# Fitting a helical minibinder to a PB1 domain-containing protein

This site posed the problem of covering greasy surface while accommodating the charges around it. The target, a PB1 domain-containing protein, presented aromatic and aliphatic side chains alongside arginines and a stretch rich in carboxylates. Burying the nonpolar groups can favor binding, but burying a charge without a partner carries a cost.

Target sequence: MAKPIPTYIIKATLKDFRSPATWRRFKIKKNLPITELAYYLEIMFEMYAEHQYDFTYQSDDGLVVMVNNPEEYSMVPSFPGGPKIKYVGLNDFRLNYFNVGDEFLFRYDFGDGWEIKLKIEQLDDQNELSAKNLPRIIAGKGFGIVENVGGVDALKEFGHDLKRSDDQLNDFGTMLPEPLFDVADVFTLNYYNQDELNWRLKRLIRYYRQAYDGIEISNHAIDLIERYYPEFKLN

Starting binder sequence: MSSEEAARKIIKIPLSVSFAWRFGVEAIERLIERFSRELKEETDEEFRILLRAAIRALKRLVENEEKGRSEEEVEELMDIFF

Backbone model:
Amino acid sequence: MAKPIPTYIIKATLKDFRSPATWRRFKIKKNLPITELAYYLEIMFEMYAEHQYDFTYQSDDGLVVMVNNPEEYSMVPSFPGGPKIKYVGLNDFRLNYFNVGDEFLFRYDFGDGWEIKLKIEQLDDQNELSAKNLPRIIAGKGFGIVENVGGVDALKEFGHDLKRSDDQLNDFGTMLPEPLFDVADVFTLNYYNQDELNWRLKRLIRYYRQAYDGIEISNHAIDLIERYYPEFKLN
Amino acid sequence: MSSEEAARKIIKIPLSVSFAWRFGVEAIERLIERFSRELKEETDEEFRILLRAAIRALKRLVENEEKGRSEEEVEELMDIFF
């Protein structure tokens, strides 16, 4: 029998948004680089790798902020009476740094200010899902964000306007993020499809790694095109 | 264009396909039309090749609609783009 892969069950919630409440409960390997968790959260909440992100949590000594280049922040002086903020490197952390019951925050797009609250609800030492089938969403609600809409207050207004003026939304379909252009007439903030999201988690992670980590697109894309579609000549 | 900029441009193809595939043949047909317009204006030769491959794969999805939707054809498209 294959050894179980220890997992956490995590609830991730779009903070300060209830129109509708938008959240995912999912199983994920507990021994996972924290950067990979960020990419999976973006897939789960319709964030398209267009912006920087960080993680934060409260410690006894103040706010801890996990960023790519913590050394750039070591040059910022501490001021008496100011907030205590400690910058640490994302690449120094794995998810199992946190324990069951811990809460922390994923922040995406510092202009729009999207915040996902994370709570580690359980450890599952008896998990039978294979690595290929992790992470796995087991429950959820709501669509996610609308990229570049302007934050949670703007998202609420967008959802309200969508219900009141279908013609205006269709006329301004180019104001939607590109992936939604061709479904604008049926799109709602209540749309949630668990099977679709779980399919995306398996398939889209590599594009997020490329966008954030600089991993080159495989040269094999051209080779595959020549094999499947030989009529597309590559000069 | 940087590797990161290229990735952000390319990621829009599989995201668009994923939504259109879920919402049905009419969304797929709209996506084919949109990618065809983008192809006319696109000057980057490699991205033009990716758009032509995407359009071809989407047309095959439409042709197989009577038989039901096929995950294999979406997988084939994703294999081309990663």
């Amino acid at each position: 029998m294959a050894k179980p892969i220890p997992t956490y069950i995590i609830k991730a919630t779009l903070k300060d948004f209830r129109s509708p409440a938008t959240w995912r409960r999912f199983k994920i390997k507990k021994n996972l680089p924290i950067t990979e968790l960020a990419y999976y959260l973006e897939i789960m909440f319709e964030m398209y790798a267009e912006h920087q992100y960080d993680f934060t949590y409260q410690s006894d000594d103040g706010l801890v902020v996990m960023v790519n280049n913590p050394e750039e922040y070591s040059m910022v002086p501490s001021f008496p009476g100011g907030p205590k903020i400690k910058y640490v490197g994302l690449n120094d952390f794995r998810l199992n740094y946190f324990n069951v019951g811990d809460e922390f925050l994923f922040r995406y797009d510092f202009g729009d200010g999207w915040e996902i609250k994370l709570k580690i609800e359980q450890l599952d030492d008896q998990n039978e899902l294979s690595a290929k089938n992790l992470p796995r969403i087991i429950a959820g609600k709501g669509f996610g964000i609308v990229e570049n809409v302007g934050g949670v207050d703007a998202l609420k207004e967008f959802g309200h306007d969508l219900k009141r003026s279908d013609d205006q939304l269709n006329d301004f379909g180019t104001m939607l993020p590109e992936p939604l252009f061709d479904v604008a007439d049926v799109f709602t903030l209540n749309y949630y499809n668990q099977d679709e999201l779980n399919w995306r988690l398996k398939r889209l992670i590599r594009y997020y790694r490329q966008a954030y980590d600089g991993i080159e697109i495989s040269n094999h894309a051209i080779d595959l095109i020549e094999r499947y579609y030989p009529e597309f000549k590559l000069n | 264009m940087s590797s990161e900029e290229a990735a952000r441009k390319i990621i829009k193809i599989p995201l668009s396909v994923s939504f259109a595939w879920r919402f049905g043949v009419e969304a797929i047909e709209r996506l084919i039309e949109r990618f065809s317009r983008e192809l006319k204006e696109e000057t980057d030769e490699e991205f033009r090749i990716l758009l032509r491959a995407a359009i071809r794969a989407l047309k095959r999805l439409v042709e197989n609609e009577e038989k039901g939707r096929s995950e294999e054809e979406v997988e084939e498209l994703m294999d081309i783009f990663f």

All structures and binding effects described here came from computation, and none was measured.

The binder had 82 residues in four helices. Helix 1 lay along the target's Pro179, Leu204 and Tyr207, helix 2 faced its acidic Glu178, Asp182 and Asp185, and helices 3 and 4 reached toward its Ile225 and Tyr229. A script chose the mutations, all in the binder, and each candidate was built on and compared with the running best.

## 1. R34K/A53I

R34K/A53I gave a much lower predicted affinity, and the starting design remained the running best. The binder's Arg34 had formed salt bridges with target Glu178 and Asp182 and rested against Phe181, while its Ala53 had touched target Ile225. The candidate could not be placed reliably, so its contacts were unknown. Lysine may bridge carboxylates less well than arginine, or isoleucine may have been too bulky, but the pair did not separate these possibilities.

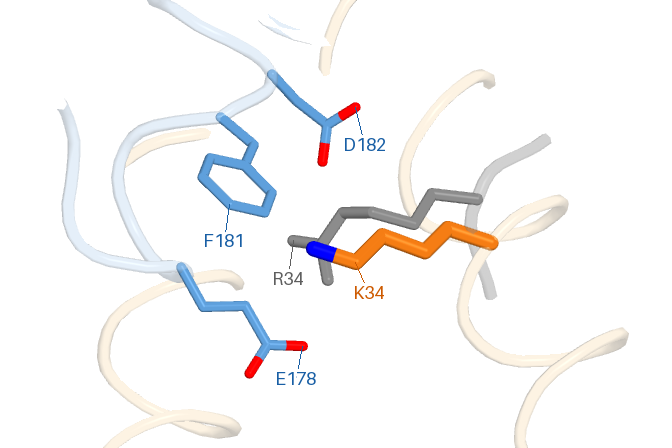
R34K beside target Glu178, Phe181 and Asp182, with the old side chain gray, the new one orange and target residues blue. The close-ups each come from a single predicted structure, whose polar contacts are dashed; the text goes by what most predictions agree on, which may be fewer bonds.

## 2. D79G

Predicted affinity was higher with D79G, which became the running best. In helix 4, Asp79 had only grazed target Leu224, and Gly79 only grazed target Arg203. Elsewhere, binder Leu15 gained contact with target Arg200 and binder Phe19 with target Tyr191, while binder Pro14 left target Tyr207. Removing a carboxylate with no target partner, or loosening the helix end, may have let the binder settle better.

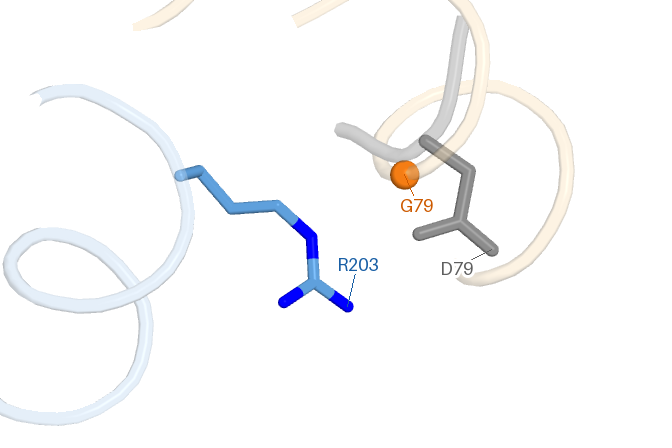
D79G near target Arg203, with the old binder laid onto the new pose.

## 3. L77V/F81L

With L77V/F81L, predicted affinity was essentially unchanged, and the pair was not kept. Neither leucine nor valine at binder position 77 touched the target consistently. Phe81 had rested on target Ile225, a contact that the smaller Leu81 did not maintain. That contact appeared dispensable, at least in this combination.

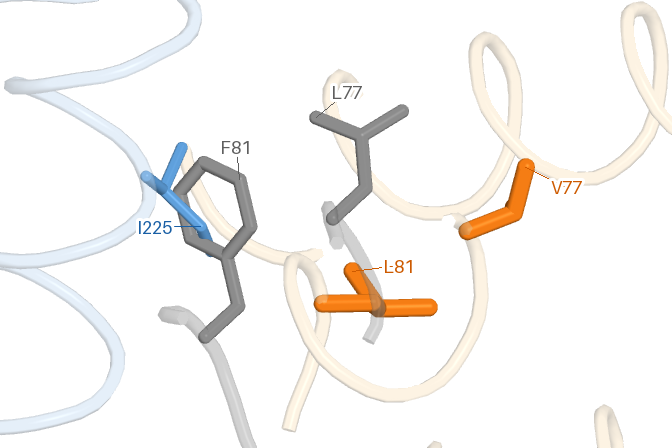
F81L and L77V with target Ile225, the old binder laid onto the new pose.

## 4. A20N

A20N left predicted affinity much lower and was discarded. Ala20, in helix 1, had brushed target Val183, and Asn20 also brushed Pro179 and Asp182 without forming a hydrogen bond. Despite some new packing elsewhere, binder Ser18 lost its hydrogen bond to target Glu196, and binder Leu15 lost target Arg200. A larger, polar group with no partner probably disturbed the seating of the helix.

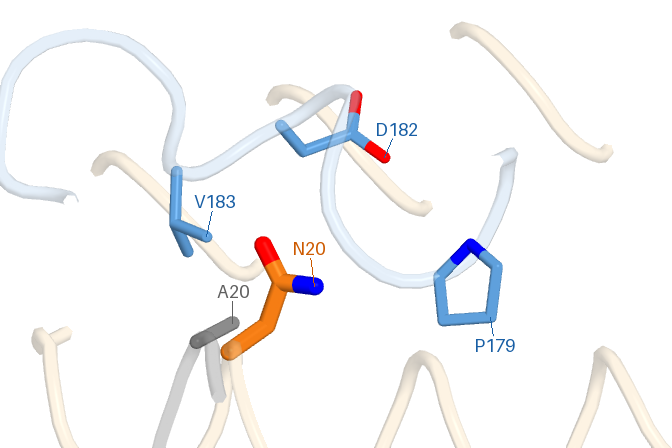
A20N beside target Pro179, Asp182 and Val183.

## 5. S16A

Predicted affinity was much lower for S16A, so it was set aside. The binder's Ser16 had lain lightly against target Glu178 and Pro179. Ala16 made firmer contact with Pro179, and binder Ile10 gained target Ile217. These contacts did not explain the drop, although the hydroxyl may have suited the polar surroundings of the glutamate.

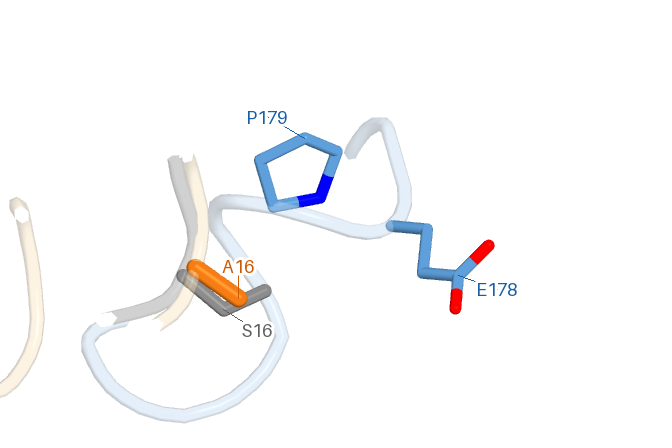
S16A next to target Glu178 and Pro179.

## 6. R22L

R22L lowered predicted affinity and was not retained. Arg22, in helix 1, had lain against target Glu196, and Leu22 kept that contact while adding Tyr191. However, binder Phe19 lost target Tyr191, and binder Leu15 lost target Arg200 and Leu204. The leucine may have gained its packing at the expense of its neighbors, and it also removed a positive charge beside an acid.

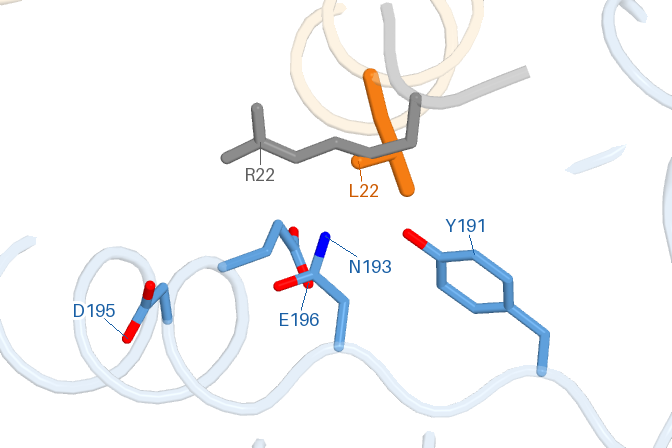
R22L among target Tyr191, Asn193, Asp195 and Glu196.

## 7. L31M

For L31M, predicted affinity came out much lower, leaving the running best in place. Like Leu31, Met31 in helix 2 touched target Asp182, and it added a backbone hydrogen bond to that residue. Meanwhile binder Arg30 lost its packing against Asp182, and binder Ser18 and Leu15 lost their respective links to target Glu196 and Arg200. The longer side chain may have displaced interactions worth more than the new bond.

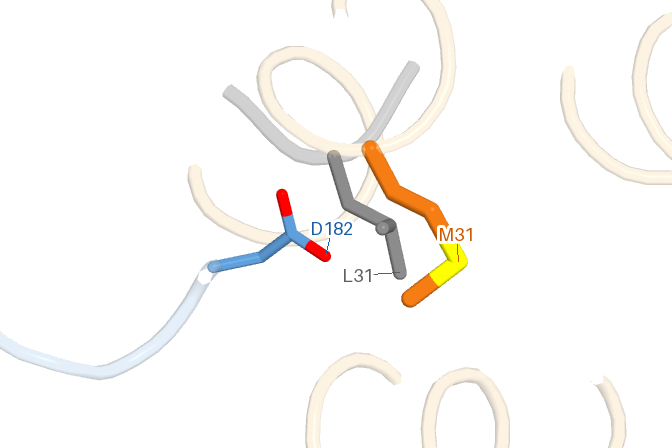
L31M against target Asp182.

## 8. F82A

Predicted affinity fell with F82A, and the mutation was dropped. The binder's last residue kept its backbone hydrogen bond to target Arg206. Ala82 also touched target Arg203, and binder Ile80 gained target Ile225. No lost contact accounted for the result, though the ring may have shielded surface or steadied the end of the chain.

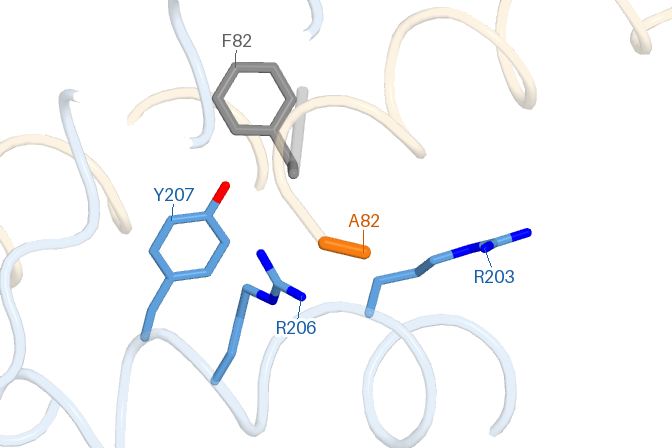
F82A near target Arg203, Arg206 and Tyr207.

## 9. R8N/I80V

The R8N/I80V candidate had lower predicted affinity and went no further. Arg8, in helix 1, had hydrogen-bonded to the backbones of target Ala49 and Ala211, whereas the shorter Asn8 merely skimmed target Tyr48, Ala49 and Glu50. Binder Val80 sat more firmly against target Ile225 and Tyr229 than Ile80 had. Losing the arginine's reach was a plausible cause, but neither mutation was tested alone.

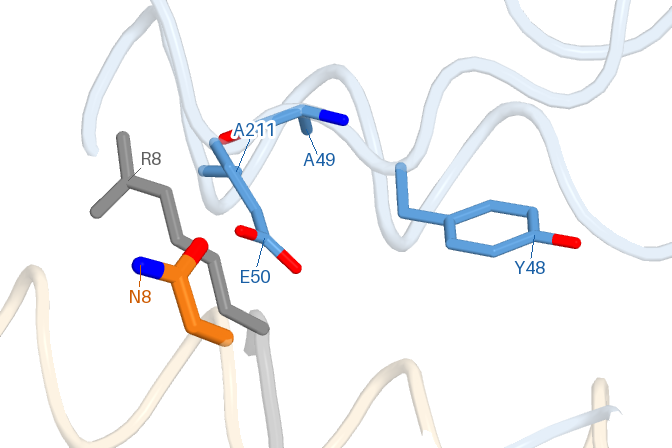
R8N with target Tyr48, Ala49, Glu50 and Ala211.

## 10. L77V

On its own, L77V gave lower predicted affinity and was not adopted. Binder position 77 again had no lasting target contact, but binder Phe19 lost target Tyr191. Valine favors helices less than leucine does, so an indirect effect through helix 4 was possible. The neutral result of candidate 3 suggested that F81L had offset this cost.

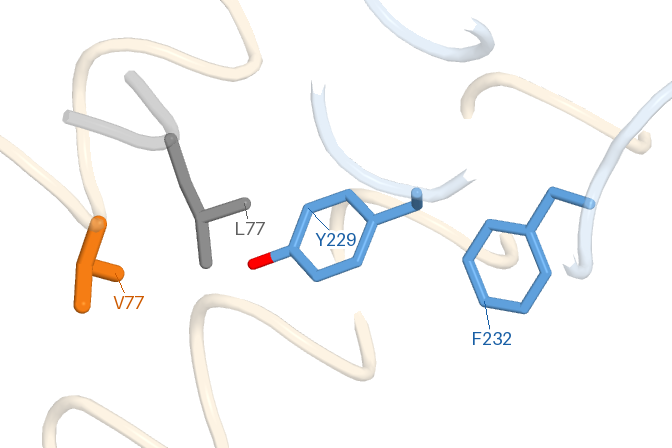
L77V with target Tyr229 and Phe232.

## 11. A7D/L77M

A7D/L77M made predicted affinity much lower, and neither mutation was kept. Ala7, in helix 1, had nestled against target Gln210 and Ala211. Asp7 hydrogen-bonded to Gln210 but no longer touched Ala211, while binder Met77 just reached target Tyr229. Binder Leu15 and Phe19 also lost target Arg200 and Tyr191, respectively. Placing a carboxylate in a snug spot may have been costly, though the methionine could also have contributed.

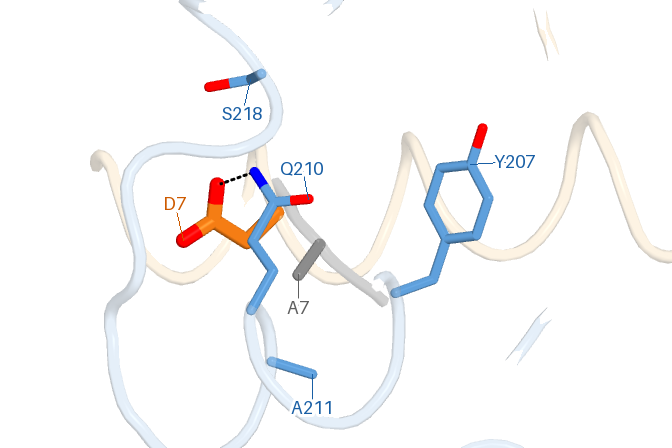
A7D among target Tyr207, Gln210, Ala211 and Ser218.

## 12. R8E/S16R

Much lower predicted affinity followed R8E/S16R, which was abandoned. No dependable pose emerged from which to read new contacts. Glutamate at binder position 8 could not donate the arginine's hydrogen bonds to the backbones of target Ala49 and Ala211, and binder Arg16 may have been too large for the space by target Pro179. Either could have disrupted the fit.

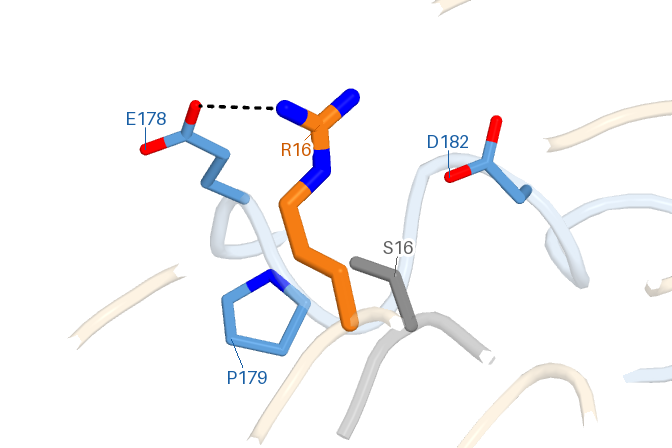
S16R near target Glu178, Pro179 and Asp182.

## 13. S16A/F19Y

Predicted affinity was much lower with S16A/F19Y, and the running best stood. The binder's Phe19 had occupied a pocket formed by target Glu46, Phe143, Pro179, Leu180, Val183, Tyr191 and Arg200. Tyr19 stayed there and hydrogen-bonded to target Glu46 and Arg200, while binder Ala16 again pressed on target Pro179. Because S16A alone had caused a large drop, the tyrosine could not be blamed, but its new bonds did not rescue the candidate.

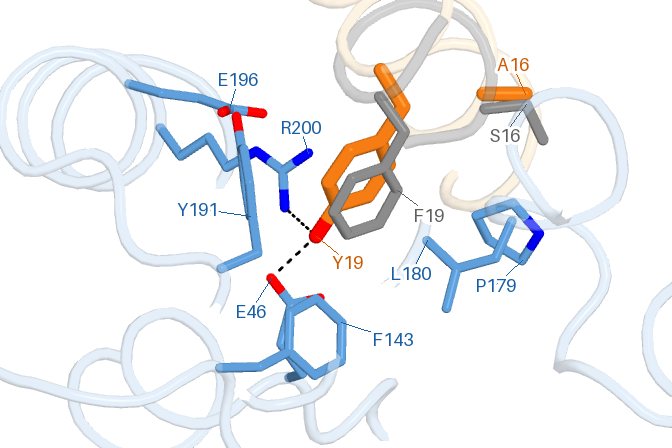
F19Y and S16A with target Glu46, Phe143, Pro179, Leu180, Tyr191, Glu196 and Arg200.

## 14. R30M

R30M resulted in lower predicted affinity and was rejected. Arg30, in helix 2, had formed a salt bridge with target Asp185 and a hydrogen bond to the backbone of Asp182. Met30 preserved only the packing against Asp182. This suggested that the acidic patch called for a charged hydrogen-bond donor, beyond a side chain of similar length.

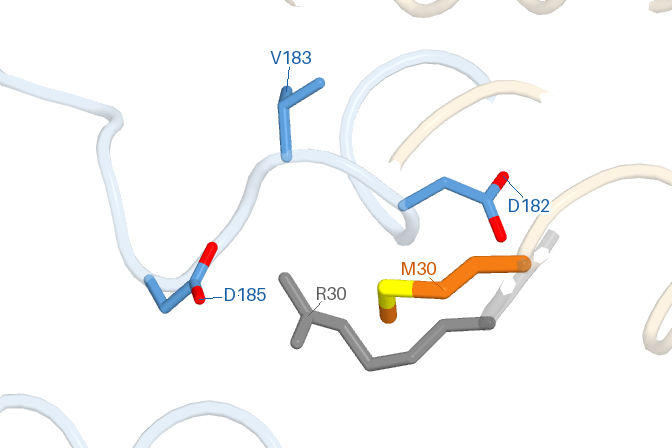
R30M beside target Asp182, Val183 and Asp185.

## 15. G79W/F82E

Predicted affinity was lower for G79W/F82E, so Gly79 and Phe82 stayed. Binder Trp79 lay against target Tyr228, which the glycine had not reached. Binder Glu82 formed a salt bridge with target Arg203 and kept the backbone bond to Arg206. The pose shifted, however, and accommodating these locally attractive contacts may have compromised the overall fit. The two effects could not be separated.

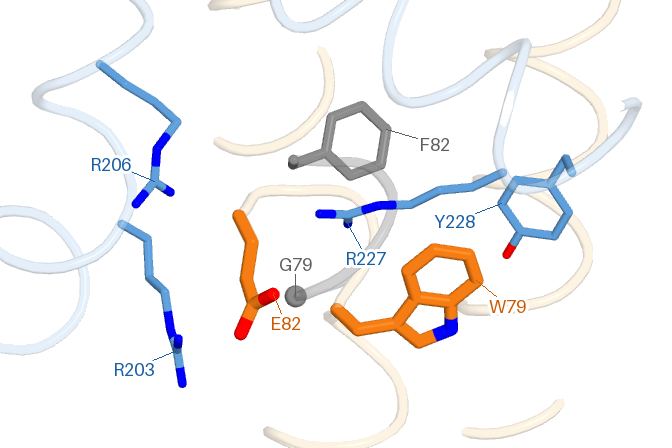
F82E and G79W with target Arg203, Arg206, Arg227 and Tyr228, the old binder laid onto the new pose.

## 16. P14F/L31A

P14F/L31A raised predicted affinity and became the running best. Binder Phe14 touched target Leu204, as the proline had, and binder Ala31 still touched target Asp182. Binder Ala7 gained target Tyr207, and binder Ile80 gained target Ile225. Replacing proline may have regularized helix 1 by restoring a backbone hydrogen-bond donor, and alanine may have eased crowding at position 31. Neither could be credited individually.

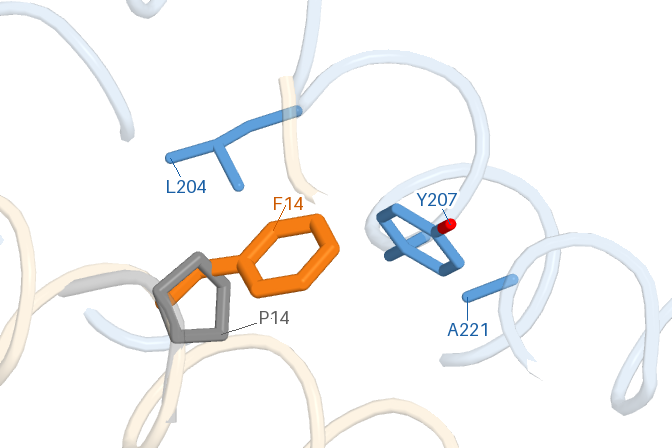
P14F near target Leu204, Tyr207 and Ala221.

## 17. F14K/E76Y

With F14K/E76Y, predicted affinity was higher, and both mutations were carried forward. Binder Lys14 kept the contact with target Leu204 and added packing and a hydrogen bond with Tyr207, despite lying near the like-charged Arg206. Binder Glu76 had grazed target Tyr229, whereas Tyr76 had no persistent target contact, and a few packing contacts elsewhere were lost. Lysine's nonpolar stem and polar tip may have suited this mixed surface, although the change at position 76 could also have helped.

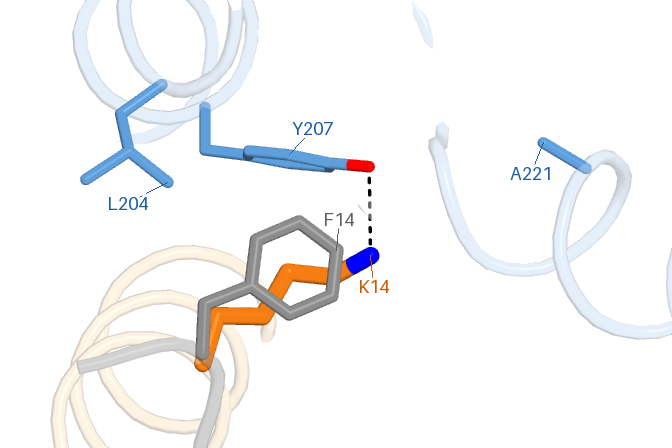
F14K with target Leu204, Tyr207 and Ala221.

## The final design

Candidate 17 was the best overall, carrying P14K/L31A/E76Y/D79G relative to the start. Its predicted affinity was much higher than that of the starting design, and its interface was modelled with confidence.

Final binder sequence: MSSEEAARKIIKIKLSVSFAWRFGVEAIERAIERFSRELKEETDEEFRILLRAAIRALKRLVENEEKGRSEEEVEYLMGIFF

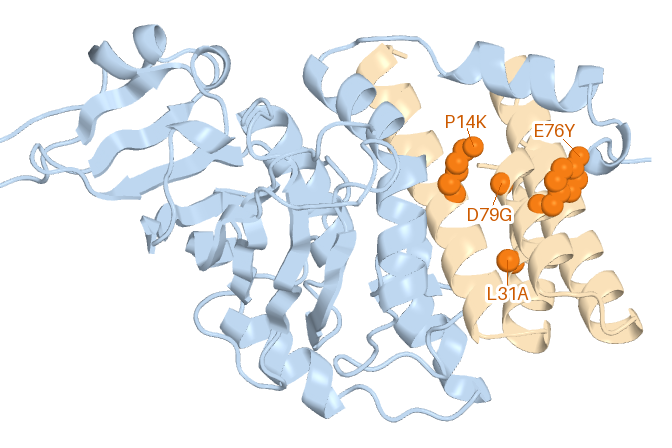
The whole final complex, with the target pale blue, the binder pale orange and side chains that differ from the start shown as orange spheres.

## What the predictions favored at this site

Helix 1 carried the core of the modelled interface. Binder Ile10, Ile11 and Leu15 covered the surface around target Leu204, Tyr207 and Tyr208, Phe19 filled the pocket by target Phe143 and Leu180, and Trp21 and Phe23 met target Trp199 and Val186, respectively. Most of these were never varied, so their roles rested on structure alone. The predictions favored keeping serine at binder position 16, alanine at 20 and arginine at 22. Combined mutations gave weaker support for alanine at 7, arginine at 8 and lysine in place of proline at 14.

Facing the target's acidic stretch, the predictions favored binder Arg30 and, less certainly, Arg34, with a small residue at 31. In helix 4 and the tail they favored glycine over aspartate at 79 and retention of Leu77 and Phe82.

The changes to avoid, by these predictions, were enlarging binder position 20, placing methionine at 31, removing the hydroxyl at 16 and stripping positive charge from beside the target's carboxylates. A new hydrogen bond or salt bridge was no guarantee of higher predicted affinity, particularly when helix 1 lost its existing contacts.